Researcher: The target is a YCII-related domain-containing protein from the Bacteroidota/Chlorobiota group: MKHFVVEIIYKASIEKISELRPVHREFLKKGYEKGLLLVSGPQTPQIGGIVIARAESMEEIAEYFSGDPYSTANAAHYQFIEFTPVSRQEFMNGWINDK

The starting antibody Fv, numbered sequentially along each chain, is: VH: QVQLQETGGGLVQPGGSMKISCVTSGFTNSNFVTSWVRQSPGKGLEWVAEIQYFGKVSTTYYAPSVKGRFTVSRDDSQNMVYLQMNNLRAEDTGIYYCAQEEFRAFYFSYWGQGTTVTVSS VL: DIVLTQTPLTLPVSPGQRATISCRASQSLSNYNGRPLNWYQQKPGQPPKLLVHAISKLASGVPARFSGSGSGTDFTLTIHPVEPEDFATYYCQQDGDAFATFGGGTKLEIK

Modelled complex:
């Protein structure tokens, strides 16, 4: 199991992102239900979003996000940064070590 | 340093096909965006297509004027981007540039020298 | 699609003078980055070269005599003073919506 920071950077208009945000949130809900996502939210300043995720590979998480309404509309760019969670709160051990 | 170079242009008849290439070097980013931008005397500069990379996964986008006729792809070595152009028309004539965006930016910081595609009977 | 209209098409100026090039968008350019308008210089036989990004930020190595400004639908590239090497064609480009579009170009010519 690998762990990622997913950075989402908006490239579309404020109006377009606002139109897509509800369906983007439904897309993320599916990722949470699958156990891929831990936490997500908008950046400050609000140029995009951050998602903390896990997957078996970079390819798996990138393929998941290729179905994001922001991606299918070419409304955002994505950065996938793999990291190793060597330090964590103990309550996180289940999510970090699960599977 | 970042370098981009197009090859493969030439003369082709209407309805024909052509594949052009872009060699990319000096990039070490696993996430980057390469675009094809063409230039003609009648239409000026026109964004044509782009490919975004995430390791071995890529996502492609096309301008309406070429969607269904053009396909952008890359070599697994990640040094080559291709533009396959099918069912070519006279209005596809122009200089084809590959161009690359800065990360977190959506402007074209790096451009190749261009390769000329001429669609004429 | 966002259409960018550049004026004038041809701008004759003498070296040492001020050149002002206009780019007008068919709709307001607004995104979360807030500055989705860029400028390129192109000389004959060469690819475009980035001059200005984010409306007013000069690309690396671009002289301070170039400046960009604007908001909403109206944007301007200013060159003051014009130098002999500045005679070229200038293009605006928007990145405020998902697909990039370019202006038709303004040719800066020696008067």
């Amino acid at each position: 199991m690998k762990h990622f920071v997913v950075e989402i950077i908006y490239k579309a208009s404020i109006e377009k992102i606002s139109e897509l945000r509800p369906v983007h949130r439904e897309f993320l809900k599916k990722g949470y239900e699958k156990g891929l996502l831990l936490v997500s939210g908008p950046q400050t300043p609000q140029i995009g979003g951050i998602v903390i995720a896990r997957a078996e590979s970079m390819e798996e998480i990138a393929e998941y996000f290729s179905g994001d309404p922001y991606s299918t509309a070419n409304a955002a760019h994505y950065q996938f940064i793999e990291f190793t969670p060597v330090s964590r709160q103990e309550f996180m051990n289940g999510w970090i070590n699960d599977k | 340093q970042v370098q981009l170079q197009e090859t493969g242009g030439g003369l082709v008849q209407p309805g024909g096909s052509m594949k052009i290439s872009c060699v990319t070097s000096g990039f070490t980013n696993s996430n980057f965006v390469t675009s094809w931008v063409r230039q003609s005397p009648g239409k000026g500069l026109e964004w044509v297509a782009e490919i975004q990379y995430f390791g071995k996964v890529s996502t492609t986008y096309y301008a309406p004027s070429v969607k269904g006729r053009f396909t952008v792809s890359r070599d697994d070595s990640q040094n080559m981007v291709y533009l396959q152009m099918n069912n070519l028309r006279a209005e596809d004539t122009g200089i084809y540039y590959c161009a690359q965006e800065e990360f977190r930016a959506f402007y074209f910081s790096y451009w190749g020298q261009g390769t000329t595609v001429t669609v004429s009977s | 699609d966002i259409v960018l209209t550049q004026t004038p098409l041809t701008l004759p100026v003498s070296p040492g003078q001020r050149a002002t090039i206009s780019c007008r968008a068919s709709q307001s350019l607004s995104n979360y980055n807030g500055r989705p308008l860029n400028w390129y210089q192109q000389k004959p036989g060469q690819p475009p070269k980035l001059l200005v990004h984010a409306i007013s930020k000069l690309a690396s190595g671009v002289p301070a005599r170039f400046s960009g400004s604007g908001s909403g639908t109206d944007f301007t590239l200013t060159i003051h003073p014009v130098e002999p090497e500045d005679f070229a064609t200038y293009y605006c480009q928007q990145d405020g919506d998902a697909f990039a579009t370019f202006g038709g170009g303004t040719k800066l010519e020696i008067k």

How does it sit?

Modeller: All structures and outcomes here are computed, with none confirmed by experiment. I label binder residues heavy or light; the rest are the target's. Heavy Phe106 rests on Ile9, Tyr10, Lys11 and His77, while heavy Glu50 and heavy Arg104 form salt bridges with Lys11 and Glu7. Heavy CDR2 lies against the helix carrying Glu59 and Ala62. Light Tyr32 nestles among Tyr10, Ile14, Ile17 and Gln46 and hydrogen-bonds to Arg21.

Researcher: Is a design with heavy phenylalanine 54 to tyrosine and heavy phenylalanine 103 to asparagine predicted to bind more strongly?

Modeller: No, it appears comparable. In CDR2, heavy Tyr54 keeps the packing on Ala62, Tyr78 and Phe80, so the hydroxyl seems tolerated. In CDR3, heavy Asn103 only grazes Gln79, where the ring packed. The starting design remains the parent sequence.

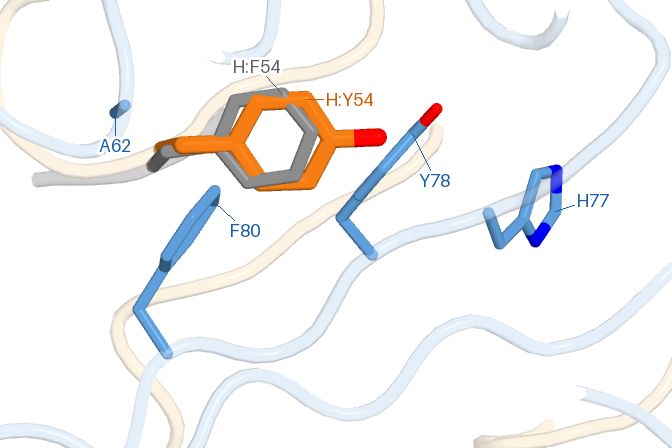
Heavy phenylalanine 54 to tyrosine near Ala62, Tyr78 and Phe80, with the old side chain gray, the new orange and target residues blue. Here and below, any dashes link polar atoms that lie close in one sampled model; only those that persist from model to model count as bonds in the text.

Researcher: With light asparagine 33 to arginine, would you expect a stronger or weaker binder?

Modeller: Stronger. This CDR1 asparagine hardly reaches Tyr10 and Ile47, whereas arginine hydrogen-bonds to the backbone of Tyr10 and Lys11. Its length and hydrogen-bond donors probably suit the carbonyls there. This becomes the parent sequence.

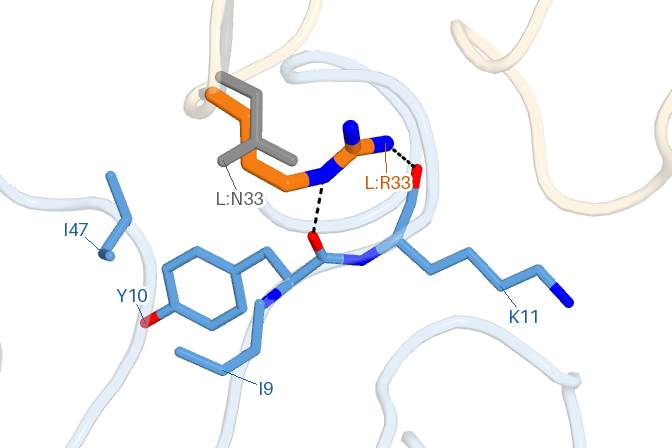
Light asparagine 33 to arginine near Tyr10, Lys11 and Ile47.

Researcher: How should heavy valine 57 to arginine rank against the parent sequence in predicted binding?

Modeller: Level with it. This CDR2 position exchanges packing on Glu59, Ala62 and Glu63 for a salt bridge with Glu63, apparently an even trade. Valine stays.

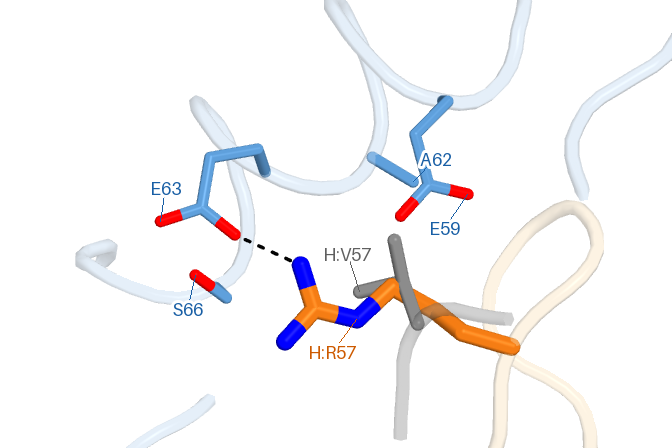
Heavy valine 57 to arginine near Glu59, Ala62 and Glu63.

Researcher: Is predicted binding enhanced by light tyrosine 32 to leucine with light glycine 96 to tyrosine?

Modeller: No, diminished. Leucine keeps Tyr10, Ile14 and Ile17 but loses Gln46 and the Arg21 hydrogen bond. In CDR3, light Tyr96 packs on Ser13, which glycine only brushed, and light Ser30 loses its backbone bond to Ile14. Either mutation could be responsible, and neither is kept.

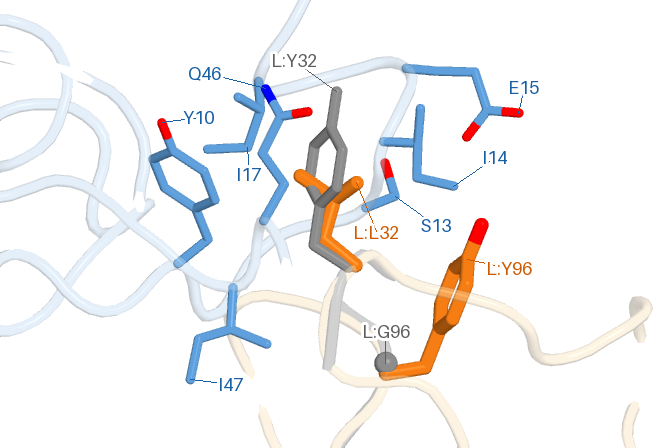
Light tyrosine 32 to leucine and light glycine 96 to tyrosine near Tyr10, Ser13 and Ile14.

Researcher: Is heavy asparagine 31 to leucine with heavy glycine 55 to leucine a predicted upgrade?

Modeller: No, a downgrade. In CDR1, heavy Leu31 gives up the asparagine's contact with Gln79. In CDR2, heavy Leu55 gains packing on Met58 and Glu59, but replacing a flexible glycine may strain the loop. Both are dropped.

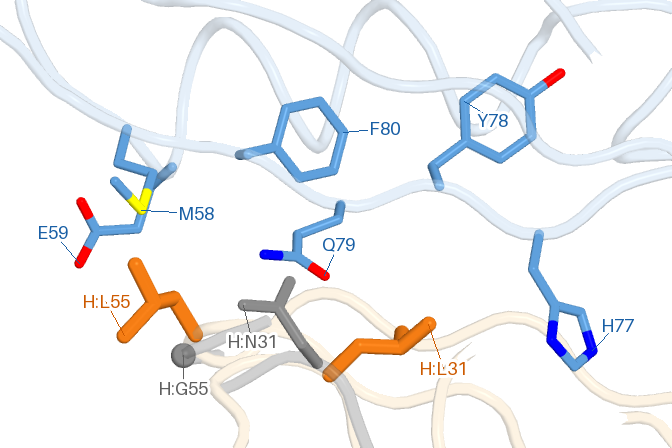
Heavy asparagine 31 to leucine and heavy glycine 55 to leucine near Met58, Glu59 and Gln79.

Researcher: Should heavy glutamate 101 to glycine with light tyrosine 32 to proline bind more strongly?

Modeller: No, the prediction is weaker. Heavy position 101, in CDR3, loses a marginal contact with His77. Proline touches Tyr10, Ser13 and Ile14 but misses Ile17, Gln46 and Arg21. Losing the large ring plausibly matters, though both mutations could also reshape their loops. The parent sequence stands.

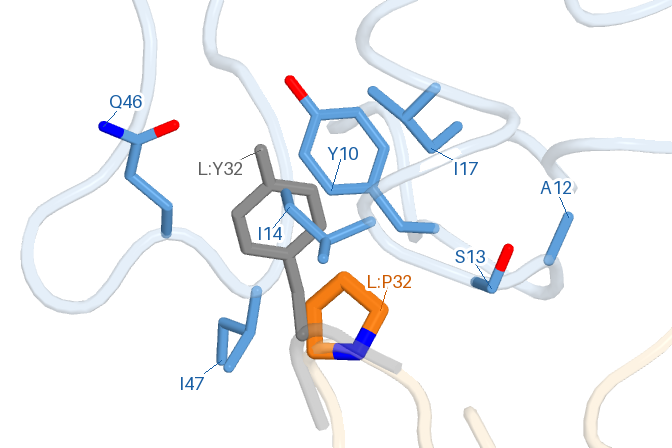
Light tyrosine 32 to proline near Tyr10, Ser13 and Ile14.

Researcher: With heavy valine 33 to isoleucine and light tyrosine 32 to tryptophan, would you expect stronger or weaker binding?

Modeller: Neither; comparable to before. In CDR1, heavy Ile33 rests on His77 as valine did. Tryptophan preserves the tyrosine's packing without the Arg21 hydrogen bond, suggesting that aromatic bulk matters more than the hydroxyl. Neither is adopted.

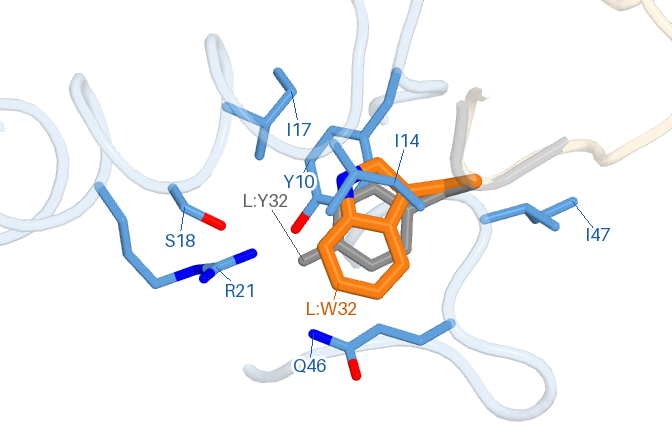
Light tyrosine 32 to tryptophan near Tyr10, Ile14, Ile17, Arg21 and Gln46.

Researcher: Where does heavy tyrosine 53 to serine with light alanine 98 to valine rank in predicted binding?

Modeller: Above the parent sequence, which it replaces. Heavy position 53, in CDR2, has no lasting target contact either way. In CDR3, light Val98 retains packing on Asn74 and a backbone hydrogen bond to Lys11, but loses the one to Asn74. These contacts do not explain the gain.

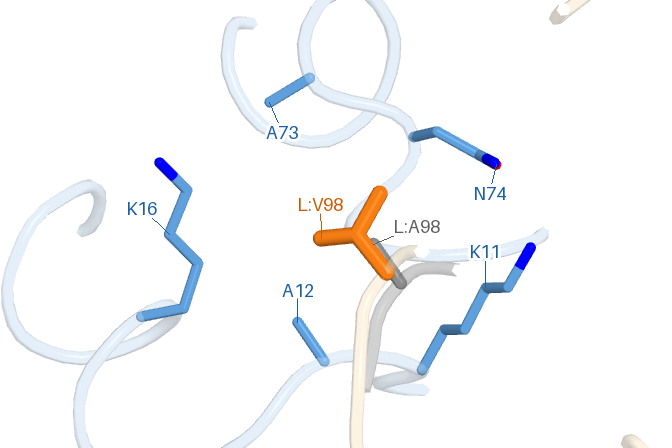
Light alanine 98 to valine near Lys11 and Asn74.

Researcher: Do heavy phenylalanine 103 to isoleucine and light isoleucine 55 to alanine enhance predicted binding?

Modeller: Yes, it is enhanced. The ring, by now against Glu7, Ile9, Tyr78 and Gln79, gives way to an isoleucine that merely skims Gln79. Light position 55, in CDR2, stays clear of the target. Meanwhile heavy Glu101 gains a hydrogen bond to His77, and light Asn31 bonds to the Lys11 backbone and packs on Ser13. Less bulk may let the loops settle, though neither mutation can be credited alone. Both carry forward.

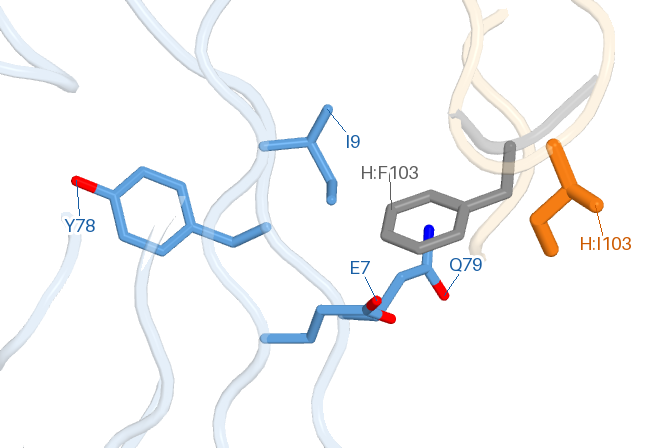
Heavy phenylalanine 103 to isoleucine near Glu7, Ile9, Tyr78 and Gln79.

Researcher: Is heavy phenylalanine 106 to leucine with light glycine 96 to tyrosine an upgrade?

Modeller: No, a large predicted downgrade. The CDR3 phenylalanine spans Ile9, Tyr10, Lys11 and His77; leucine reaches only Lys11. Light Tyr96 keeps glycine's backbone bond to Ser13 and adds a hydrogen bond to Glu15, but heavy Glu101 and light Asn31 lose their hydrogen bonds. The smaller leucine probably covers too little, though tyrosine may share the blame. Neither is kept.

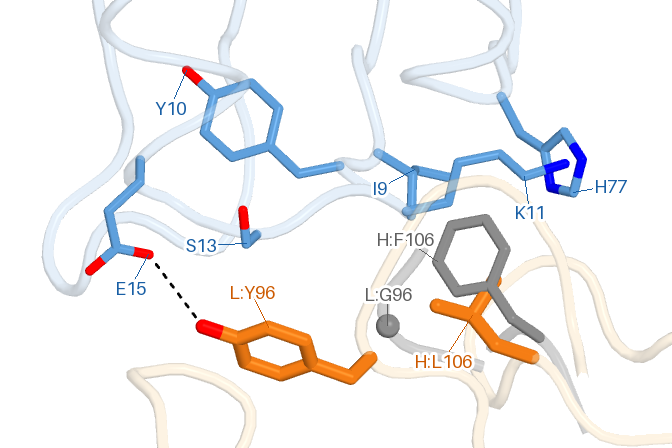
Heavy phenylalanine 106 to leucine and light glycine 96 to tyrosine near Ile9, Lys11, Ser13 and His77.

Researcher: Is heavy phenylalanine 54 to valine predicted to bind more strongly?

Modeller: No, it appears comparable. Valine touches Met58, Ala62 and Phe80 just as phenylalanine now does, so this largely hydrophobic patch seems not to require a ring. The parent sequence is unchanged.

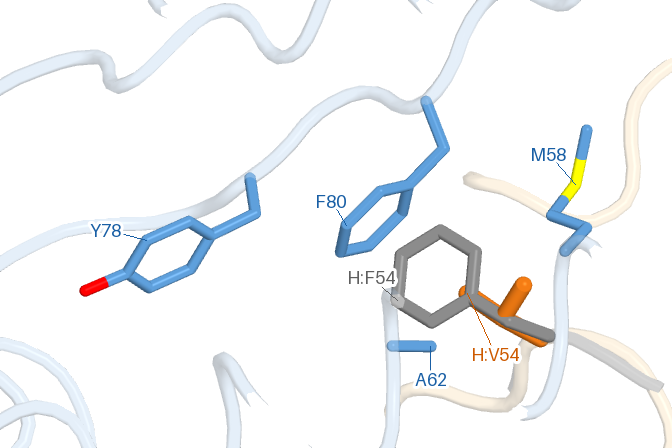
Heavy phenylalanine 54 to valine near Met58, Ala62 and Phe80.

Researcher: Would you expect light asparagine 31 to aspartate to bind more strongly or more weakly?

Modeller: Far more weakly. This CDR1 position loses both its hydrogen bond to the Lys11 backbone and its Ser13 contact. Aspartate has nearly the same shape, but is charged and lacks the amide that can donate to a carbonyl, which likely explains the loss. Heavy Glu101 also switches from His77 to Lys11. Asparagine stays.

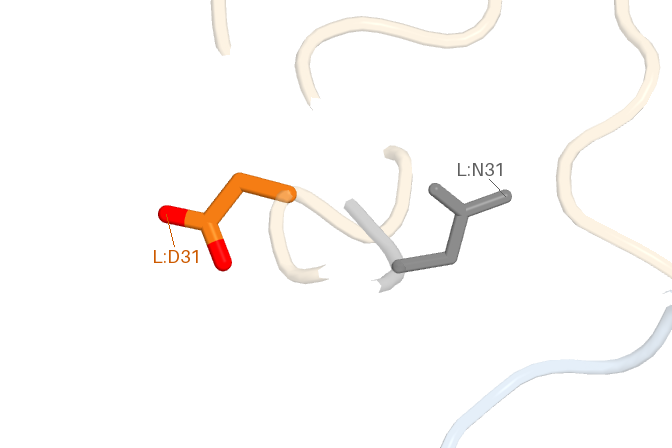
Light asparagine 31 to aspartate, with the old binder laid onto the new pose and no target residue close enough to draw.

Researcher: How should heavy glutamate 101 to leucine with light glycine 96 to tyrosine rank?

Modeller: Far below the parent sequence in predicted binding, so both are discarded. Leucine cannot make glutamate's hydrogen bond to His77 and loses steady contact. Light Tyr96 packs on Ser13 without glycine's backbone bond, and light Asn31 lets go of Lys11 and Ser13. Polar contacts thus disappear on both chains.

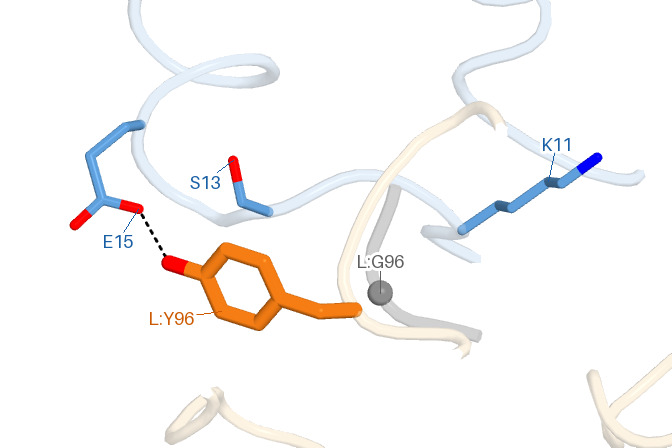
Light glycine 96 to tyrosine near Lys11, Ser13 and Glu15.

Researcher: Is predicted binding enhanced by heavy glycine 55 to alanine with light glycine 96 to tyrosine?

Modeller: No, greatly diminished, and neither is retained. Alanine packs on Glu59, which glycine scarcely met, while light Tyr96 again trades the Ser13 backbone bond for packing. Heavy Glu101 loses His77, and heavy Phe106 loses Ile9. Every design with this tyrosine fares worse, suggesting that its bulk disturbs the fit, though it never appears alone.

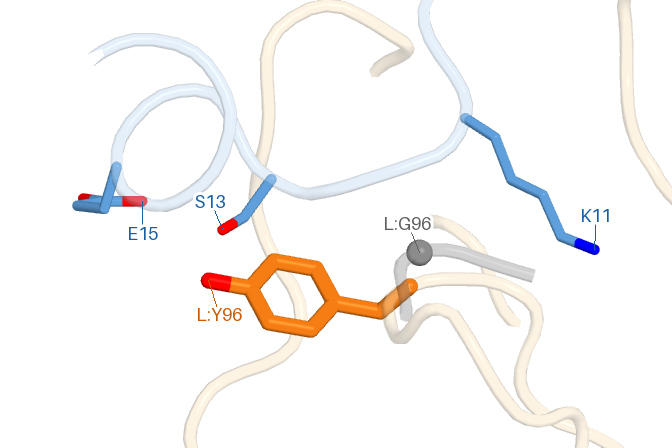
Light glycine 96 to tyrosine beside Lys11, Ser13 and Glu15.

Researcher: Is heavy isoleucine 103 to valine a predicted upgrade?

Modeller: No, more of a sidegrade. Only a faint contact with Gln79 disappears, so the extra carbon seems to contribute little. Isoleucine stays.

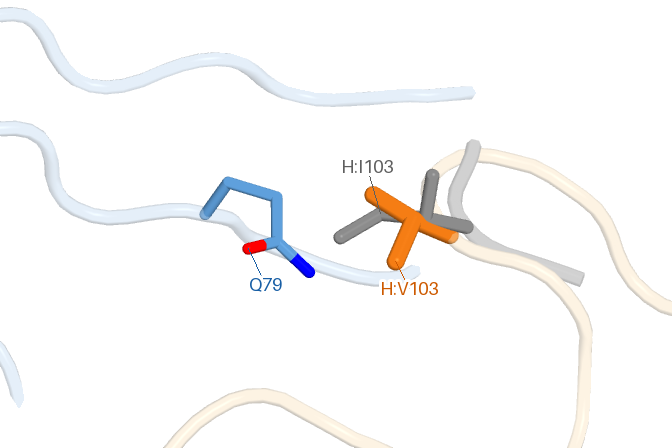
Heavy isoleucine 103 to valine near Gln79.

Researcher: Which design is best overall?

Modeller: The one combining heavy Ser53 and Ile103 with light Arg33, Ala55 and Val98. It is predicted to bind far better than the start, with a confidently modelled interface: VH: QVQLQETGGGLVQPGGSMKISCVTSGFTNSNFVTSWVRQSPGKGLEWVAEIQSFGKVSTTYYAPSVKGRFTVSRDDSQNMVYLQMNNLRAEDTGIYYCAQEEIRAFYFSYWGQGTTVTVSS VL: DIVLTQTPLTLPVSPGQRATISCRASQSLSNYRGRPLNWYQQKPGQPPKLLVHAASKLASGVPARFSGSGSGTDFTLTIHPVEPEDFATYYCQQDGDVFATFGGGTKLEIK

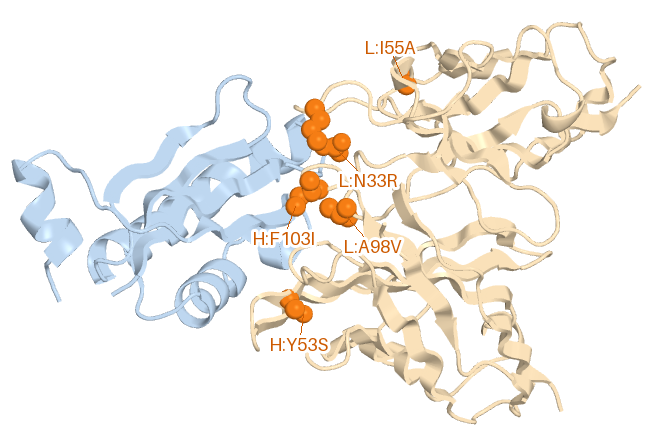
The final complex, with the target pale blue, the binder pale orange and side chains differing from the start as orange spheres.

Researcher: What does this target want from a binder?

Modeller: The predictions favor hydrogen-bond donors facing the backbone of Tyr10 and Lys11. Light Arg33 and light Asn31 give the clearest evidence, since each position is changed alone. Paired mutations suggest keeping large aromatics at light 32 and heavy 106, and glutamate at heavy 101 for His77. The salt bridges from heavy Glu50 and heavy Arg104, and the hydrogen bonds from heavy Tyr61 to Ser71, also appear in the final model but are never varied.

Heavy 54 accepts valine or an aromatic, heavy 57 valine or arginine, and heavy 103 needs no ring. The predictions argue against aspartate at light 31 and, less conclusively, against shrinking either key aromatic or replacing the glycines at light 96 and heavy 55, where added packing accompanies weaker modelled binding.